# Antibody Fv variants against a DUF718 domain protein

The target is a DUF718 domain protein from Hypocreales.

Target sequence: MWQPTSPTSEEPAPTAPHGHARTLSMKQKNPGRWFGQVIRLKKDRVDEYKACHAKVWPEVLKQIKDCGIEDYSIFYDDSLGLLFATFRYIGYDYAGDMEKMAGNPKVREWWKMTDSMQESLVEGAVSSEAGTPSWWKPMEQVFFQP

Starting Fv, numbered sequentially along each chain: VH: QVQLQESGPGLVKPSETLSLTCTVSGFSISYYFWHWVRQAPGKGLEWLGVIKSPDITAYNTPFTSRLTISVDTSKNQFSLKLSSVTAADTAVYYCARQYYTYFDHWGQGTLVTVSS VL: EIVLTQSPDFQSVTPKEKVTITCRASQSVDGYLHWYQQKPDQSPKLLIKHASTLLSGIPSRFSGSGSGTDFTLTINSLEAEDAATYYCQQGLSLPMTFGQGTKLEIK

Backbone model:
């Protein structure tokens, strides 16, 4: 199998200057974008939430991977009652991949259970599968060190 | 195959209540968000509001005091009531299904004229 | 509320020419920007979802691009049947909003 020989080649930025052409003859892995999200976890459901995330359904895990989500971590602060999620999206059409996830019956079933343990911080949000408004509140990335 | 059909009176007197019903076939009304959108003659599309069964609603700001959207799951229908209408409320009224973040199905529209 | 401003409001176009319609959002919509075609006396029809994804059955001469606040609908070789009014819609937040519309006519 042939190895890539262009170690400095990157996908062009939307505003990249002329003369910085990328090598298009080799496929390159999308380096990804990081997302951060926050939501409230109901106090009386904390143990249940942790228990179901100790063994997430295989169909849900597969869909997460198929939608280009990697390095998915959920953190919990008991004093704030908040869940903080981060993940790296390595796909090319985020909105399309999130729609695909929302179309999976097993993911929708999983979300119905996990949504019942959570309270959204987004005005008007009803559920994960709704798409609009977002169930988890998006956070702004203010620092990144590769 | 999801189909939406608006029904209701085409003529409403000023100061009265405009009342429309959207009948949904081919899918259960309980699983989606359902919207009302209107279009005054020669004008653009104006979003009015949304309902998710049973009673989760949101209304566009100019209409919050006059608009009620409701759902009847036993009939697979949702409805719009707009009170205290004026000539400015003359429009084609559409019902629409939200899929994810866009409207994938629309009714054919019904013209409602507000006139004495 | 997220305001969508389309440009131009109206355009008369020769068949086979390329048409570009822009939609500018008052704040980022994160690619949740959709395009509809509405012919006279008809309901709107979804053409493009998520800025650039063509719906099944839509001719390949239609394309969309953009992200954040600036979006473009392109018709690469205009056909007579494309005479219609085109609307952008954001799906990021409620109230969902539409652009004011762009009416295309064929010369």
């Amino acid at each position: 199998m042939w190895q890539p020989t262009s170690p400095t080649s990157e996908e062009p930025a939307p505003t990249a200057p002329h003369g910085h052409a990328r090598t298009l003859s080799m496929k390159q892995k999308n380096p990804g974008r990081w997302f951060g999200q926050v939501i409230r976890l109901k106090k009386d459901r904390v143990d249940e939430y942790k228990a179901c995330h100790a063994k997430v359904w295989p169909e849900v895990l597969k869909q997460i991977k198929d939608c280009g989500i990697e390095d998915y971590s959920i953190f919990y602060d008991d004093s704030l009652g908040l869940l903080f999620a981060t993940f790296r999206y390595i796909g090319y059409d985020y909105a399309g991949d999130m729609e695909k996830m929302a179309g999976n019956p097993k993911v929708r079933e999983w979300w119905k259970m996990t949504d019942s343990m959570q309270e959204s911080l987004v005005e008007g949000a009803v559920s994960s599968e709704a798409g609009t408004p977002s169930w988890w509140k998006p956070m702004e990335q203010v620092f990144f060190q590769p | 195959q999801v189909q939406l059909q608006e029904s209701g009176p085409g003529l409403v007197k000023p100061s009265e209540t405009l009342s429309l019903t959207c009948t949904v076939s081919g899918f259960s009304i309980s699983y989606y968000f359902w919207h009302w959108v209107r279009q005054a003659p020669g004008k653009g599309l104006e979003w009015l509001g949304v309902i998710k069964s049973p009673d989760i609603t949101a209304y566009n700001t100019p209409f919050t005091s006059r608009l009620t959207i409701s759902v009847d799951t036993s009939k697979n229908q949702f409805s719009l009531k707009l009170s205290s209408v004026t000539a400015a409320d003359t429009a084609v009224y559409y019902c629409a299904r939200q899929y994810y973040t866009y409207f994938d199905h629309w009714g054919q529209g019904t013209l409602v004229t507000v006139s004495s | 509320e997220i305001v969508l401003t389309q440009s131009p409001d109206f355009q008369s176009v020769t068949p086979k020419e390329k048409v570009t319609i822009t939609c500018r959002a008052s704040q980022s919509v994160d690619g949740y920007l959709h395009w509809y075609q509405q012919k006279p006396d008809q309901s709107p029809k979804l053409l493009i979802k998520h800025a650039s994804t063509l719906l099944s059955g839509i001719p390949s001469r239609f394309s969309g691009s953009g992200s954040g606040t600036d979006f473009t609908l392109t018709i690469n070789s205009l056909e007579a049947e494309d005479a219609a009014t085109y609307y952008c819609q954001q799906g990021l937040s409620l109230p969902m909003t539409f652009g004011q519309g762009t009416k295309l006519e064929i010369k």

All structures, and the effects read from comparing their interfaces, are computed predictions rather than measurements.

## Step 1. Heavy Y to F at position 100

If the starting design is changed from Y to F at heavy position 100, binding is likely to be better. This CDR-H3 ring lies against target M98, E99, A102 and G131 both before and after. Only the hydroxyl is removed, which suggests that this partly nonpolar site favors a ring with no polar tip to bury. The variant becomes the reference, the design on which further changes are made and judged.

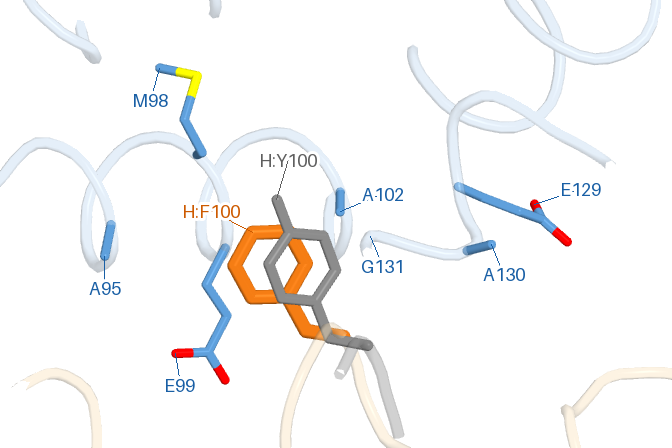
Heavy Y to F at position 100, with the old side chain gray, the new one orange and target residues, including M98, E99, A102 and G131, blue. In every panel, a dashed line is a polar contact in that particular model; the text goes by what most predictions agree on, which may be fewer bonds.

## Step 2. Light K to P at position 49

Grafting K to P at light position 49 onto the reference is predicted to loosen its grip greatly. This framework lysine rests against target E99 and forms a salt bridge with it, whereas the proline variant cannot be placed reliably on the target. Proline removes the charge and may also distort the backbone just before CDR-L2. The reference keeps light K49.

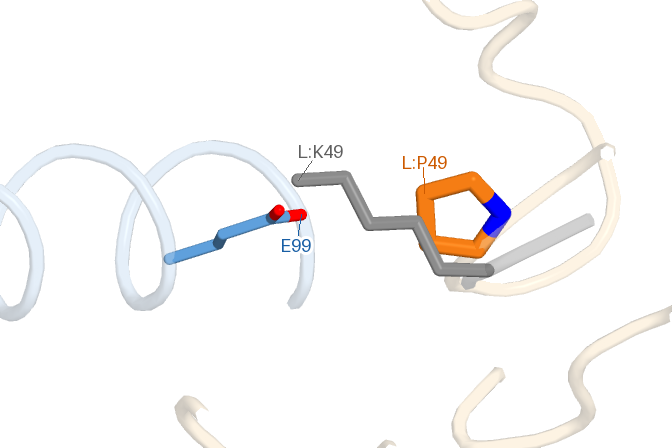
Light K to P at position 49, beside target E99.

## Step 3. Light K to I at position 49 and L to V at position 94

The binder is altered by K to I at light position 49 and L to V at light position 94. Its predicted grip is thereby much loosened. In the reference, light K49 pairs with target E99, and light L94 in CDR-L3 touches target T132 and P133. The variant has no dependable pose. Loss of the salt bridge would fit step 2, but the shorter valine may also contribute. Neither change is kept.

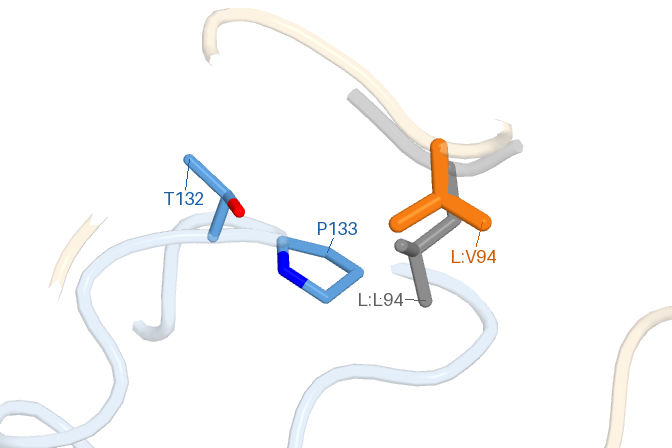
Light L to V at position 94, beside target T132 and P133.

## Step 4. Heavy I to M at position 56

If I is changed to M at heavy position 56, binding is likely to be far poorer. The CDR-H2 isoleucine sits against target V126, and with methionine the binding arrangement becomes uncertain. A stiff, branched side chain may suit this small hydrophobic contact better than a long, flexible one. The reference stands.

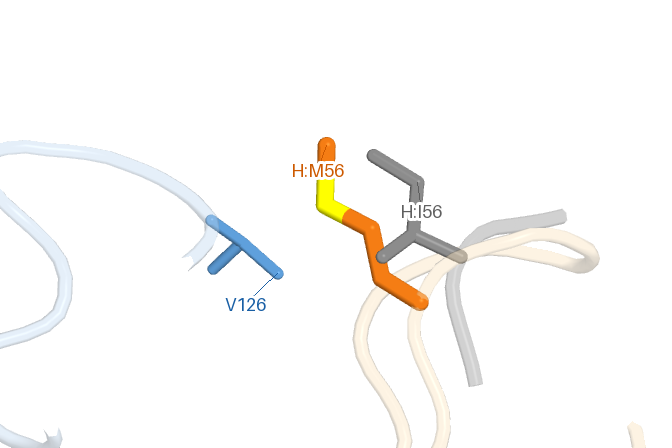
Heavy I to M at position 56, beside target V126.

## Step 5. Heavy Y to H at position 102 and light Y to H at position 32

Grafting Y to H at both heavy position 102 and light position 32 onto the reference is expected to weaken its hold sharply. Heavy Y102 in CDR-H3 lies against target E99 and hydrogen bonds to it, while light Y32 in CDR-L1 covers target A95. No trustworthy complex emerges for the variant. The smaller, more polar histidine may fall short at either site, and the two effects cannot be separated. Both changes are dropped.

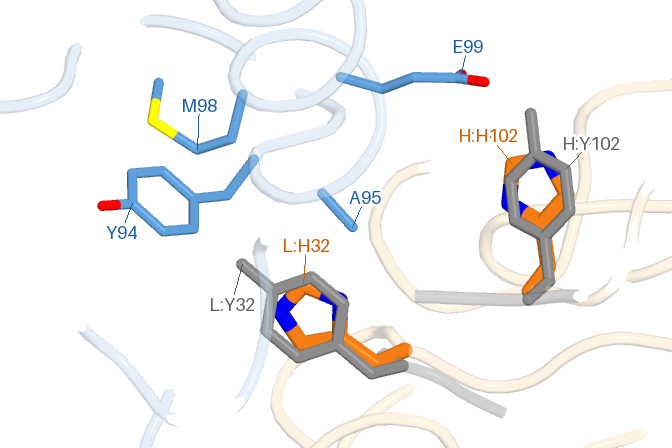
Y to H at light position 32 and heavy position 102, with target Y94, A95, M98 and E99.

## Step 6. Heavy Y to K at position 102

The binder is altered by Y to K at heavy position 102. Its modelled grip is thereby loosened. Lysine forms a salt bridge with target E99 in place of the tyrosine's hydrogen bond and packing, and neighboring heavy T101 loses touch with target G131. The new charge pair apparently does not repay those losses. The reference keeps heavy Y102.

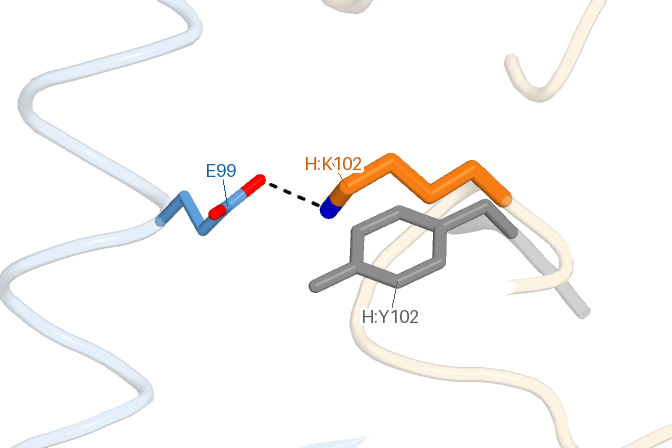
Heavy Y to K at position 102, beside target E99.

## Step 7. Heavy Y to W at position 102

If Y is changed to W at heavy position 102, binding is likely to be much poorer. The tyrosine that hydrogen bonds to target E99 is gone, and the variant's placement is unreliable. Tryptophan is bulkier and holds its donor group elsewhere, so the site probably depends on tyrosine's particular shape and hydroxyl. The change is discarded.

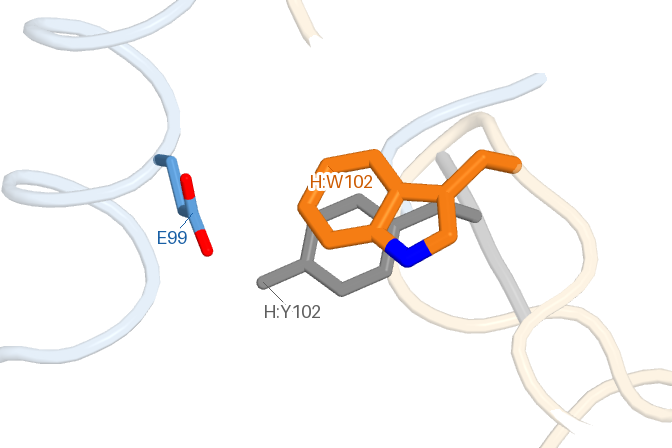
Heavy Y to W at position 102, beside target E99.

## Step 8. Heavy F to L at position 33

Grafting F to L at heavy position 33 onto the reference is predicted to improve its grip. The CDR-H1 leucine keeps the ring's contacts with target V126 and A130, and heavy K52 now also reaches target V126. The smaller hydrophobic side chain may let this target loop settle closer to CDR-H2. This variant becomes the reference.

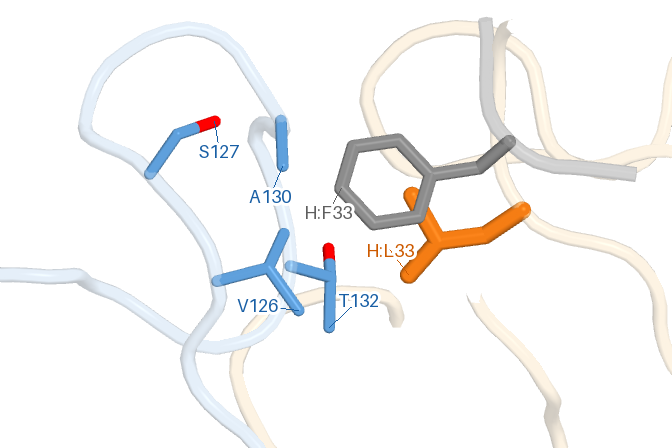
Heavy F to L at position 33, with target V126, S127, A130 and T132.

## Step 9. Heavy F to Y at position 100

The binder is altered by F to Y at heavy position 100. Its predicted grip is thereby greatly loosened. Either ring meets target M98, E99, A102 and G131, so the contacts do not explain the size of the loss. The direction agrees with step 1 and again suggests that the hydroxyl is costly here. The reference keeps heavy F100.

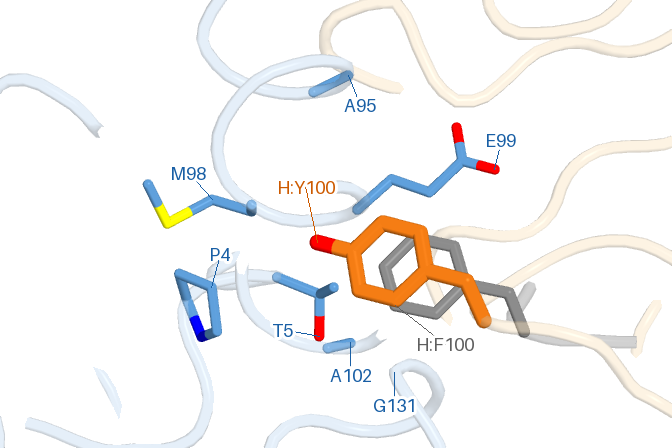
Heavy F to Y at position 100, with target residues including P4, M98, E99, A102 and G131.

## Step 10. Light G to R at position 31

If G is changed to R at light position 31, binding is likely to be far poorer. This CDR-L1 glycine only grazes target A95, and the arginine variant finds no convincing pose. There may be too little room for a long side chain, or the loop may rely on glycine's backbone freedom. The reference stands.

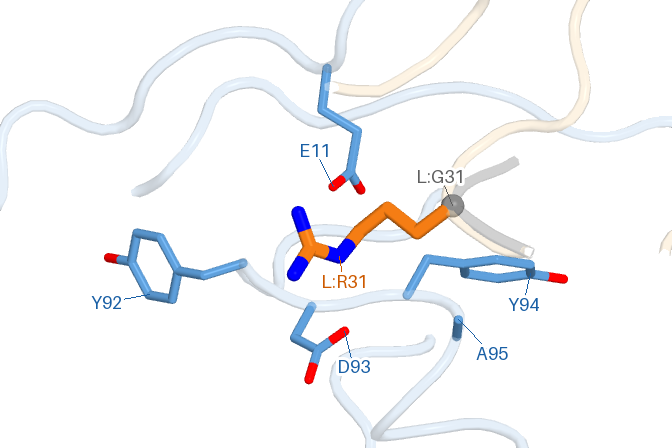
Light G to R at position 31, superimposed on the reference's pose, with target E11, Y92, D93, Y94 and A95.

## Step 11. Heavy A to Y at position 58

Grafting A to Y at heavy position 58 onto the reference is expected to improve its grip greatly. The CDR-H2 alanine makes no consistent contact, whereas tyrosine lies against target E123. The larger side chain seems to span a gap and extend the interface along this target loop. The variant is the new reference.

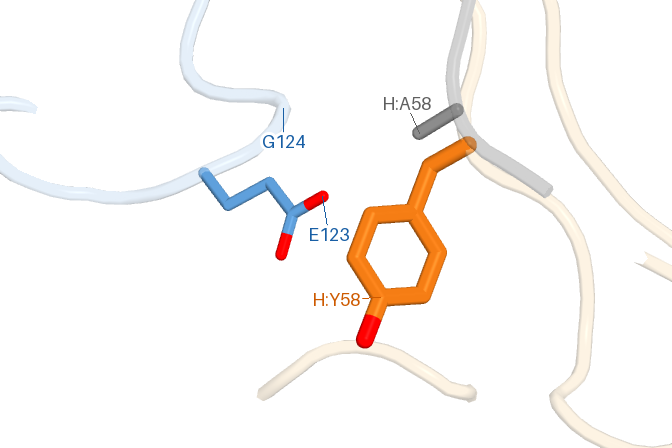
Heavy A to Y at position 58, beside target E123 and G124.

## Step 12. Heavy F to W at position 100 and T to I at position 101

The binder is altered by F to W at heavy position 100 and T to I at heavy position 101. Its computed grip is thereby much weakened. Tryptophan keeps the phenylalanine's partners and adds target W111, E129 and A130, while isoleucine touches target G131 as threonine does.

The binder also shifts. Heavy L33 gains contact with target A130, but heavy Q98 loses its hydrogen bond to the backbone of target T132, and light Y32 and H50 part from target Y94 and G96, respectively. Extra bulk in CDR-H3 may displace the surrounding interface, though neither change can be singled out. Both are dropped.

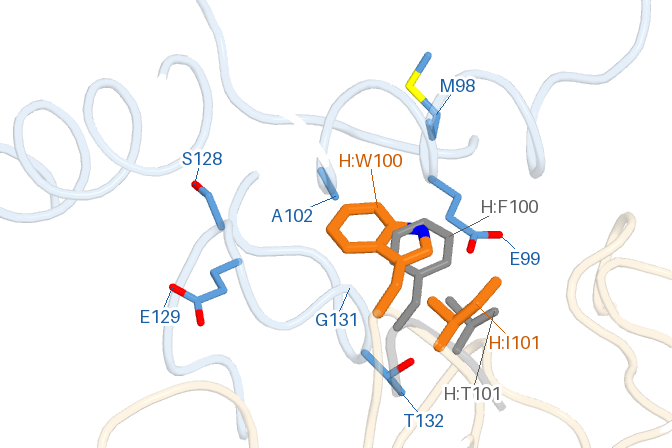
Heavy F to W at position 100 and T to I at position 101, with target residues including M98, E99, A102, E129 and G131.

## Step 13. Light Y to L at position 32

If Y is changed to L at light position 32, binding is likely to be much poorer. Tyrosine rests on target Y94 and A95, while leucine only brushes the latter and the binder moves. Heavy L33, heavy K52 and light L94 pick up target A130, S127 and G124, respectively.

Against that, heavy Q98 loses its hydrogen bond to target T132, light D30 its salt bridge with target R33, and light H50 its contact with target G96. A broad ring here probably helps orient the Fv. The reference stands.

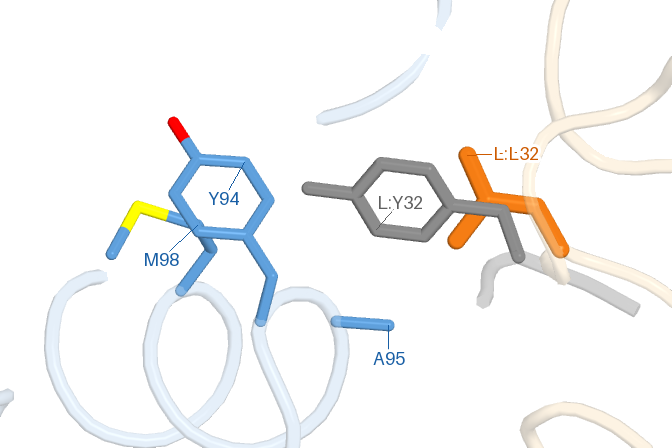
Light Y to L at position 32, beside target Y94, A95 and M98.

## Step 14. Heavy Y to D at position 31 and light Y to F at position 32

Grafting Y to D at heavy position 31 and Y to F at light position 32 onto the reference is predicted to tighten its hold. Heavy position 31 in CDR-H1 has no lasting target contact with either side chain. Light F32 preserves the contacts with target Y94 and A95, and heavy L33 gains contact with target A130. The hydroxyl at light position 32 looks dispensable, but the gain could come from either change. Both enter the reference.

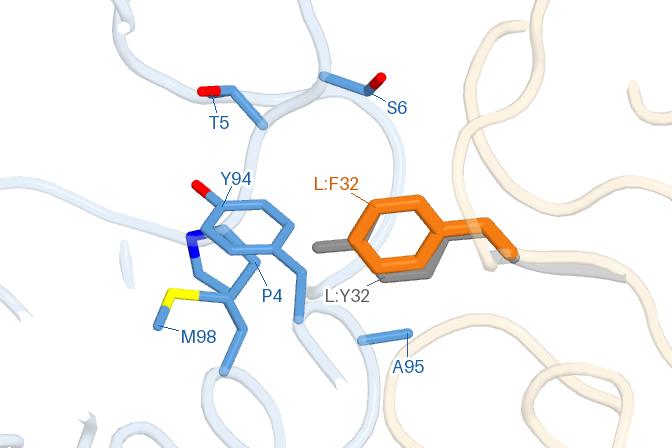
Light Y to F at position 32, with target residues including Y94, A95 and M98.

## Step 15. Light H to N at position 50

The binder is altered by H to N at light position 50. Its predicted grip stays about as it is. Like the CDR-L2 histidine, asparagine touches target A95 and G96 and hydrogen bonds to target E99, but it no longer packs against that glutamate. Light K49 takes up this contact and light F32 reaches target M98, which may compensate. The reference keeps light H50.

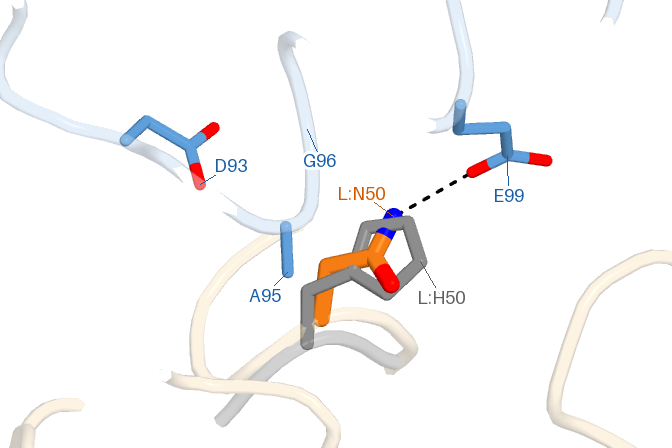
Light H to N at position 50, with target D93, A95, G96 and E99.

## The resulting design

The best design is the variant from step 14, predicted to bind far better than the start. Its heavy chain carries Y to D at position 31, F to L at 33, A to Y at 58 and Y to F at 100. Its light chain carries Y to F at position 32.

Final Fv: VH: QVQLQESGPGLVKPSETLSLTCTVSGFSISDYLWHWVRQAPGKGLEWLGVIKSPDITYYNTPFTSRLTISVDTSKNQFSLKLSSVTAADTAVYYCARQYFTYFDHWGQGTLVTVSS VL: EIVLTQSPDFQSVTPKEKVTITCRASQSVDGFLHWYQQKPDQSPKLLIKHASTLLSGIPSRFSGSGSGTDFTLTINSLEAEDAATYYCQQGLSLPMTFGQGTKLEIK

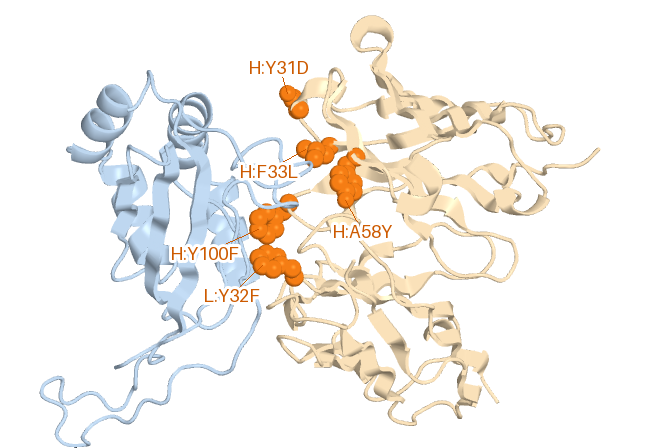
The whole final complex, with the target pale blue, the binder pale orange and side chains that differ from the start as orange spheres.

## What this target wants from a binder

Along the target's helical stretch from Y94 to A102, the predictions favor phenylalanine at heavy position 100 and a six-membered aromatic ring at light position 32. Target E99 is best served by polar partners: a positive charge from light K49 and hydrogen bonds from heavy Y102 and light position 50, where H and N perform similarly.

On the target's loop residues between E123 and P133, they favor aliphatic heavy L33 and I56 against V126, and the longer reach of heavy Y58 against E123. The modelled interface also includes hydrogen bonds from heavy Q98 and light G91 to target T132, hydrophobic cover of that residue by light L94 and M96, and a salt bridge from light D30 to target R33.

The predictions argue against replacing light K49 or heavy Y102, and against tyrosine at heavy 100, methionine at heavy 56, arginine at light 31 and leucine at light 32. They also disfavor extra bulk in CDR-H3, where new contacts can come at the expense of established ones.